# Mutating a nanobody against a cation:proton antiporter regulatory subunit

The target was a cation:proton antiporter regulatory subunit from Paenibacillaceae.

Target sequence: MEIKVGESSHARGKTIANLQLWQQTGATIIALRRGTEISISPGPHVILREDDILVVVGDEQVQRRTDLFINQAAET

Starting nanobody, numbered sequentially: QVQLQESGGGLVQAGGSLRLSCAASGSTSRIIFMGWYRQAPGKEREFVAGILDNGGTRYADSVKGRFTISRDNDTVYLQMNSLKPEDTAVYYCAAYALDPENPLRVVKYWGQGTQVTVSS

Binding was never measured; every structure and outcome here is a computed prediction.

## p.Asp53Val/p.Leu98Phe

The binder's Asp53 (CDR2) and Leu98 (CDR3) both rested against target Ile40. Predicted binding deteriorated with this pair. Val53 only grazed the target, while Phe98 reached target Ile38 as well as Ile40. Binder Leu104 lost contact with target Glu37, so the larger ring may have disturbed CDR3.

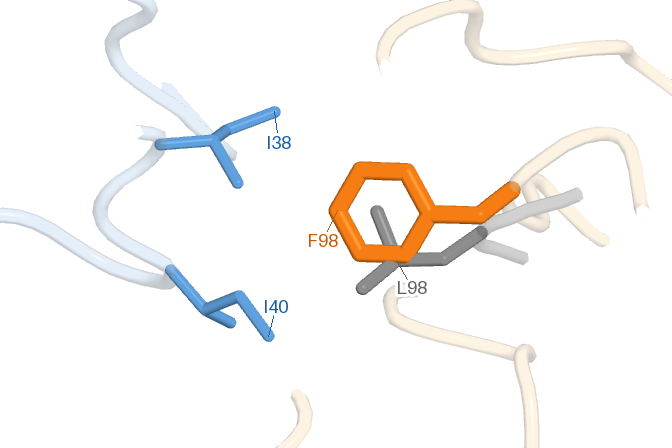
Leu98Phe beside target Ile38 and Ile40, with the old side chain gray, the new one orange and target residues blue. The close-ups each come from a single predicted structure, whose polar contacts are dashed; the text goes by what most predictions agree on, which may be fewer bonds.

## p.Asn54Glu/p.Tyr96Glu/p.Leu104Val

Binder Asn54 touched target Ser41, and Tyr96 covered target Ile30 and Val57. Binder Leu104 lay along target Arg33 and Thr36 through Ile38, hydrogen-bonding to Arg33 through its backbone. The variant was modelled as severely compromised, with no reliable placement. A charge against the hydrophobic Ile30/Val57 patch was one plausible cause.

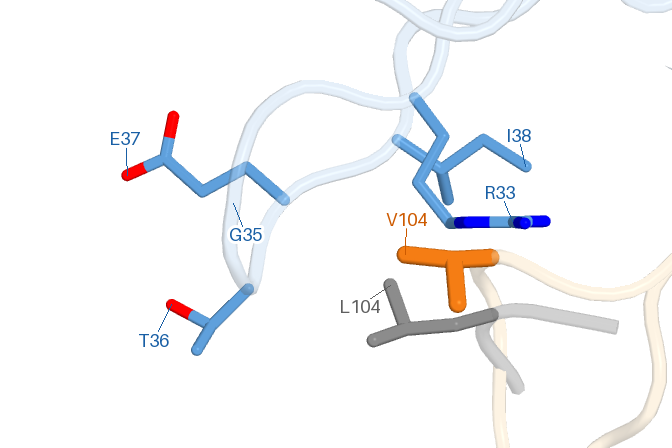
Leu104Val on the baseline pose, near target Arg33, Thr36, Glu37 and Ile38.

## p.Phe33Glu

In CDR1, binder Phe33 also sat on target Ile30 and Val57. This mutation alone sharply lowered predicted affinity and left the docking uncertain. Those strand residues probably needed nonpolar cover, as they could not compensate for a buried carboxylate.

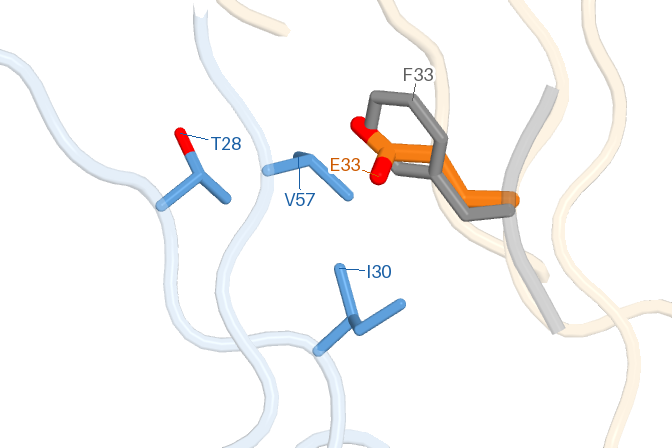
Phe33Glu on the baseline pose, near target Thr28, Ile30 and Val57.

## p.Phe33Val/p.Tyr96Ser/p.Leu98Tyr

These mutations replaced both binder rings over target Ile30 and Val57, plus the leucine against target Ile40. The affinity prediction pointed steeply down, and no convincing complex emerged. Shrinking both rings likely left the patch poorly covered.

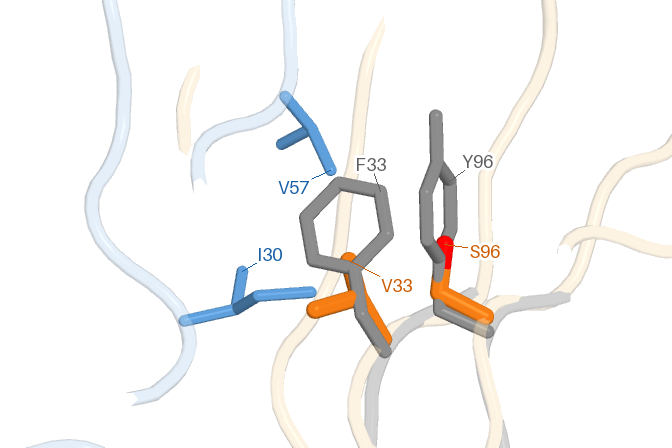
Phe33Val and Tyr96Ser on the baseline pose, facing target Ile30 and Val57.

## p.Leu52His/p.Arg105Tyr

Binder Leu52 (CDR2) leaned on target Thr28 and Ile30, whereas Arg105 (CDR3) had no steady partner. With both mutations, the nanobody was expected to bind more strongly, and it became the baseline.

His52 kept the Ile30 contact and hydrogen-bonded to target Ser41, while Tyr105 settled against target Arg33. Binder Asp53 traded its contact with target Ile40 for another bond to Ser41. Histidine plausibly suited the patch's polar edge, and tyrosine removed a positive charge near Arg33, but neither was tested alone.

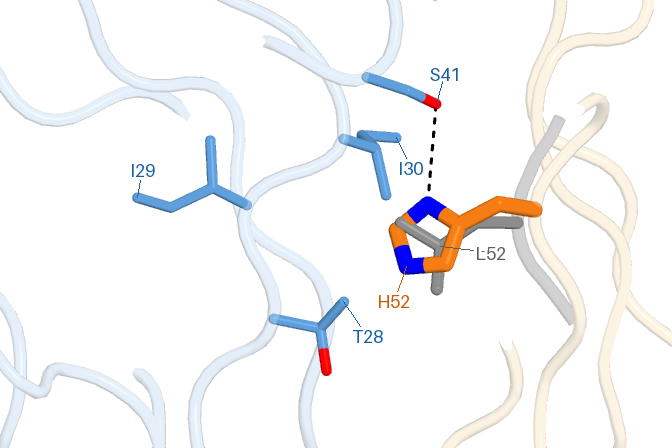
Leu52His among target Thr28, Ile29, Ile30 and Ser41.

## p.Tyr59Trp/p.Leu104Val/p.Val106Lys

Binder Tyr59 (CDR2) brushed target Trp22, Leu104 lined the target's Arg33–Ile38 stretch, and Val106 (CDR3) met target Val55. Modelled binding deteriorated greatly, leaving no dependable pose. Shortening Leu104 or putting a charge beside Val55 could each have cost hydrophobic contact.

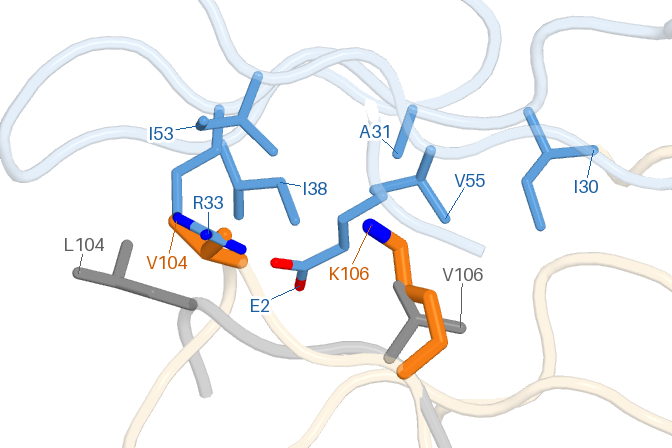
Leu104Val and Val106Lys on the baseline pose, near target Arg33, Ile38 and Val55.

## p.Tyr59Val

Binder Tyr59, with its faint contact to target Trp22, was changed alone. The variant behaved as an improved binder in the prediction and became the baseline. Val59 still only skimmed Trp22, but the binder's framework Phe47 gained a backbone hydrogen bond to target Asp59. The benefit may therefore have been indirect.

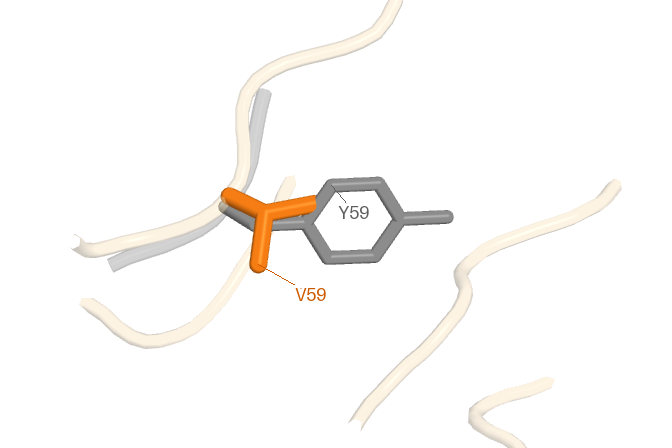
Tyr59Val, with no target residue close enough to draw.

## p.Arg58Val/p.Val106Tyr

Binder Arg58 (CDR2) lay against target Trp22 and Thr28, and Val106 against target Val55. The pair cut computed affinity substantially. Both replacements kept those partners, and Tyr106 added a hydrogen bond to the backbone of target Met1. Binder Tyr37 lost target Gly58, but other contacts formed, so the contacts did not explain so large a drop.

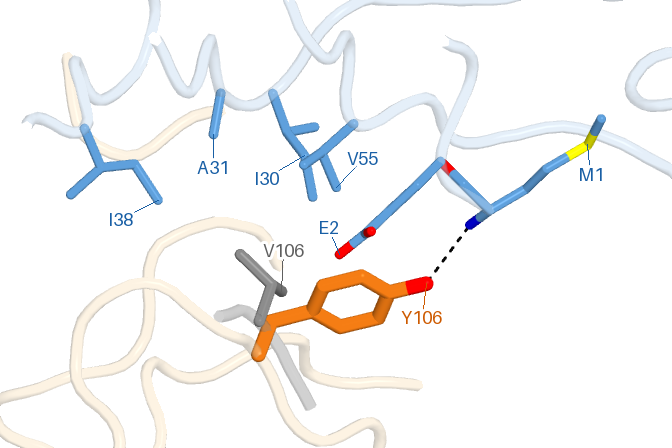
Val106Tyr near target Met1, Glu2, Ile38 and Val55.

## p.Phe33Met/p.Leu98Lys

Binder Phe33 covered target Ile30 and Val57, and Leu98 touched target Ile40. Predicted affinity fell heavily, with no trustworthy docking. Flexible methionine may have substituted poorly for a flat ring, and lysine brought charge to a nonpolar contact.

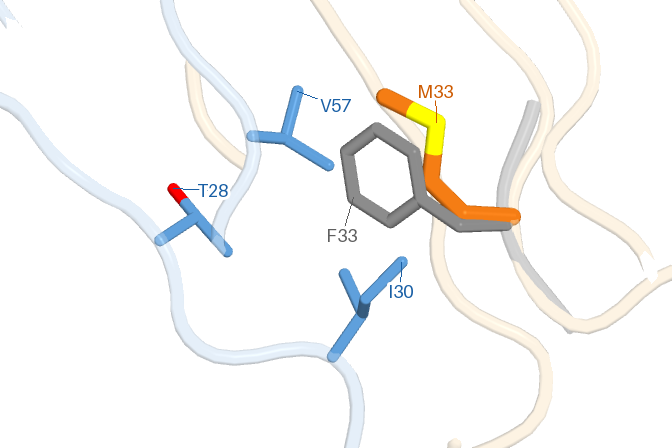
Phe33Met on the baseline pose, beside target Thr28, Ile30 and Val57.

## p.Arg58Lys/p.Leu98Phe

Binder Arg58 spanned target Trp22 and Thr28, while Leu98 met target Ile40. Mutated this way, the nanobody was expected to bind much less strongly. Lys58 retained only Thr28, and binder Asp53 lost its bond to target Ser41. Phe98 again reached target Ile38. It had now appeared in two weaker variants, casting suspicion on its bulk.

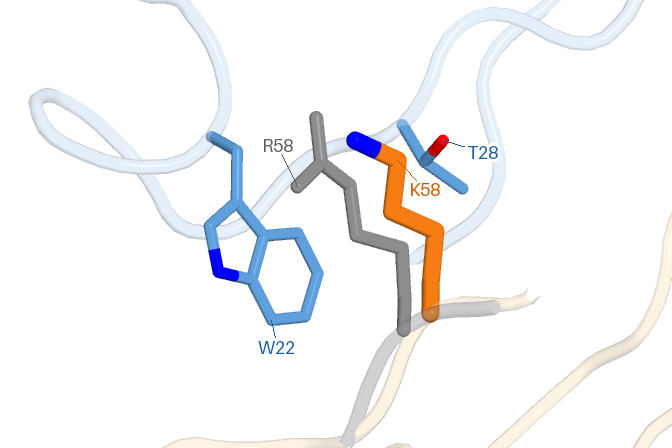
Arg58Lys beside target Trp22 and Thr28.

## p.Asp53Arg/p.Asn54Leu/p.Tyr105Phe

Binder Asp53 hydrogen-bonded to target Ser41, Asn54 grazed that serine, and Tyr105 rested on target Arg33. Predicted binding became far poorer, and the pose was unresolved. Larger CDR2 side chains may have crowded the Ser41 loop, though the lost tyrosine hydroxyl could also have mattered.

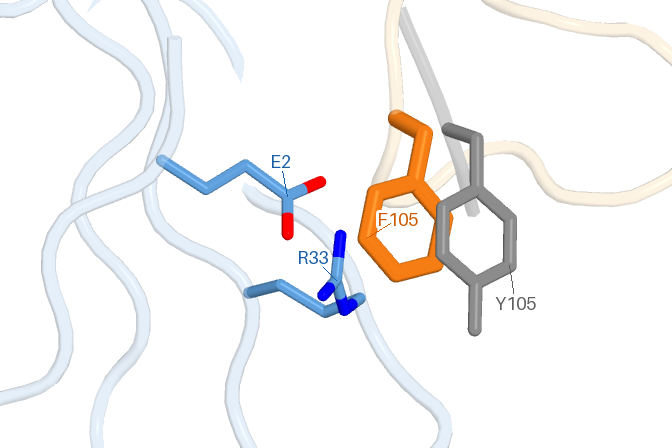
Tyr105Phe on the baseline pose, near target Glu2 and Arg33.

## p.Asn54Ser/p.Tyr96Gly

Binder Asn54 scarcely reached target Ser41, whereas Tyr96 lay over target Ile30 and Val57. The variant was modelled as badly compromised, without a credible complex. Glycine was the likelier cause, since it removed a whole side chain from the hydrophobic patch.

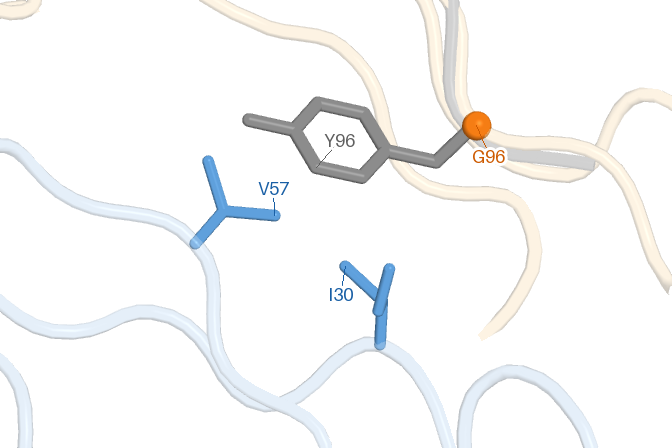
Tyr96Gly on the baseline pose, opposite target Ile30 and Val57.

## p.Phe33Ile/p.Tyr96Phe/p.Leu104Phe

Binder Phe33 and Tyr96 shared target Ile30 and Val57, and Leu104 followed the target's Arg33–Ile38 stretch. These mutations greatly reduced predicted affinity and gave no reliable placement. All three replacements were hydrophobic, suggesting that shape, or Tyr96's hydroxyl, mattered too.

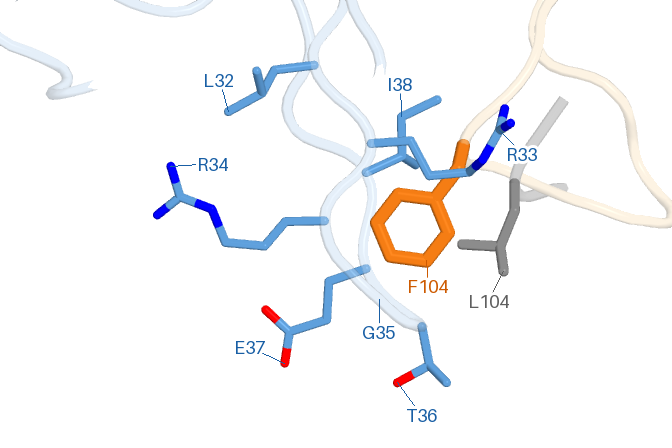
Leu104Phe on the baseline pose, alongside target Leu32 through Ile38.

## p.Ile32Tyr/p.Leu104Tyr

Binder Ile32 (CDR1) bridged target Ile30 and Ile40, while Leu104 nestled against target Thr36 through Ile38. The affinity prediction dropped steeply, and the docking became uncertain. Either site may have lacked room for a ring.

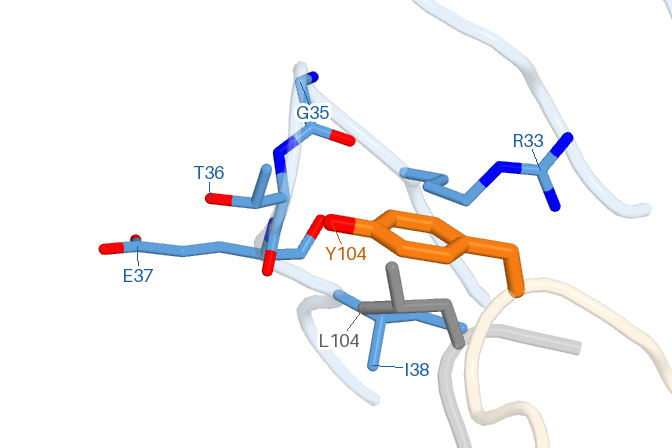
Leu104Tyr on the baseline pose, near target Arg33 and Gly35 through Ile38.

## p.Asp53Ser/p.Gly56Asn/p.Arg58Lys

In the binder's CDR2, Asp53 bonded to target Ser41, Gly56 had no steady partner, and Arg58 touched target Trp22 and Thr28. With these mutations, the nanobody was expected to bind more strongly, making it the new baseline.

Ser53 only brushed target Ile40, Asn56 made no lasting contact, and Lys58 kept both partners. Binder His52 hydrogen-bonded to both target Thr28 and Ser41, and binder Phe33 gained contact with Thr28. CDR2 may have seated better overall. Lys58's earlier setback thus seemed to depend on its accompanying mutation or context.

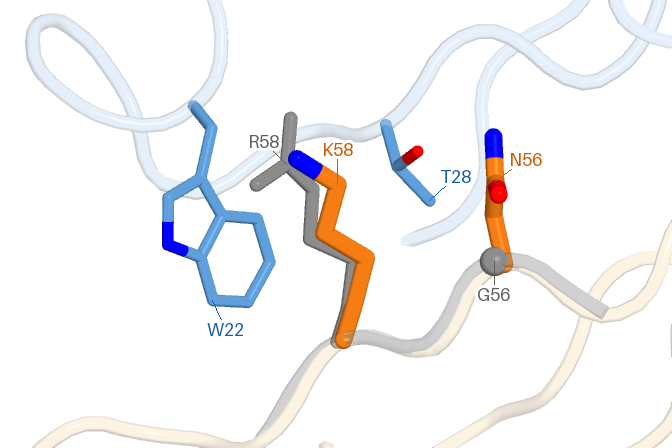
Arg58Lys and Gly56Asn, shown with target Trp22 and Thr28.

## p.Ile32Leu/p.Phe33Tyr/p.Val106Asn

Binder Ile32 touched target Ile30 and Ile40, Phe33 covered target Thr28, Ile30 and Val57, and Val106 met target Val55. Computed binding deteriorated markedly, with no convincing pose. Altered branching or new polar groups may have spoiled these largely nonpolar contacts.

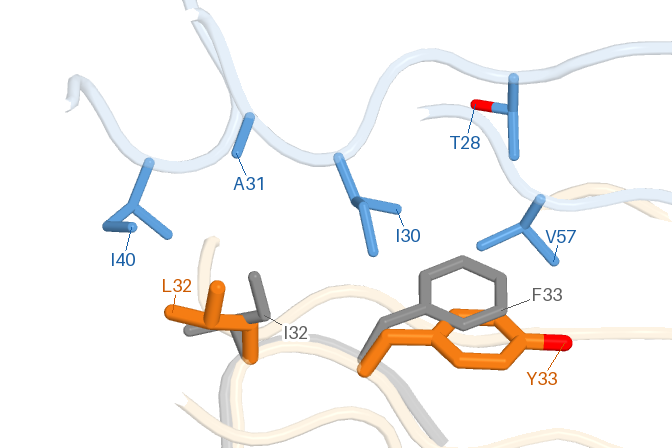
Phe33Tyr and Ile32Leu on the baseline pose, near target Thr28, Ile30, Ile40 and Val57.

## p.Ile32Phe/p.Asn54Gly/p.Leu104Phe

Binder Ile32 joined target Ile30 and Ile40, Asn54 skimmed target Ser41, and Leu104 lined the target's Arg33–Ile38 stretch. The variant was predicted to be a far weaker binder and could not be placed reliably. Rings at binder positions 32 and 104 again seemed a poor fit, though neither was isolated.

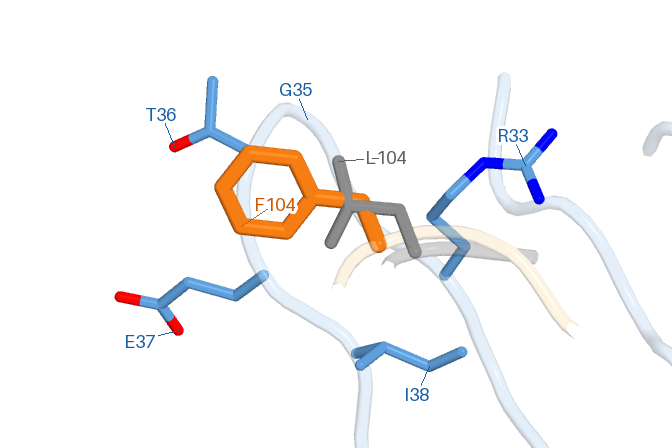
Leu104Phe beside target Arg33 and Gly35 through Ile38.

## What the target wanted

The best design carried p.Leu52His/p.Asp53Ser/p.Gly56Asn/p.Arg58Lys/p.Tyr59Val/p.Arg105Tyr. Its predicted binding far surpassed the starting nanobody's, with a confidently modelled interface.

Final sequence: QVQLQESGGGLVQAGGSLRLSCAASGSTSRIIFMGWYRQAPGKEREFVAGIHSNGNTKVADSVKGRFTISRDNDTVYLQMNSLKPEDTAVYYCAAYALDPENPLYVVKYWGQGTQVTVSS

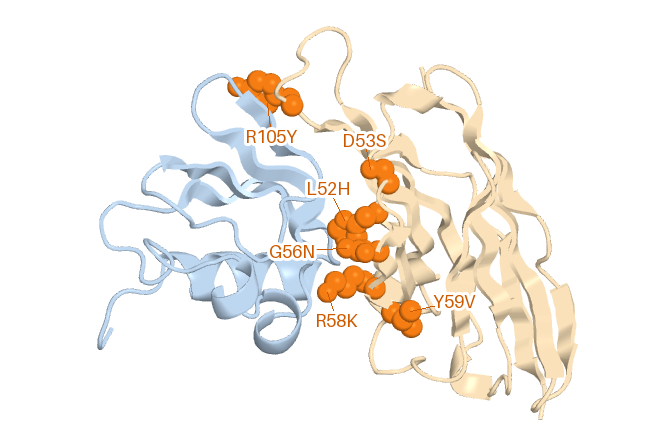
The final complex, with the target pale blue, the binder pale orange and the mutated side chains as orange spheres.

The predictions favored keeping the hydrophobic center intact. Binder Phe33 and Tyr96 supplied rings over target Ile30 and Val57. Aliphatic side chains handled the rest: binder Ile32 and Leu98 at target Ile40, Val106 at target Val55, and Leu104 along target Arg33–Ile38. The binder's framework helped, with Tyr37 and Phe47 bonding to target Gly58 and Asp59, and Glu44 forming a salt bridge with target Arg64 despite nearby Glu60.

Predicted gains came around the edges. The favored combination placed binder His52 between the hydroxyls of target Thr28 and Ser41, Tyr105 against target Arg33, and Lys58 along target Trp22, with small side chains at binder positions 53 and 59.

The predictions argued against charge on the hydrophobic patch, shrinking its two covering rings, or swapping the aliphatic contacts for aromatic ones. Only p.Phe33Glu tested any of this alone, so the other cautions remained inferences from combined mutations.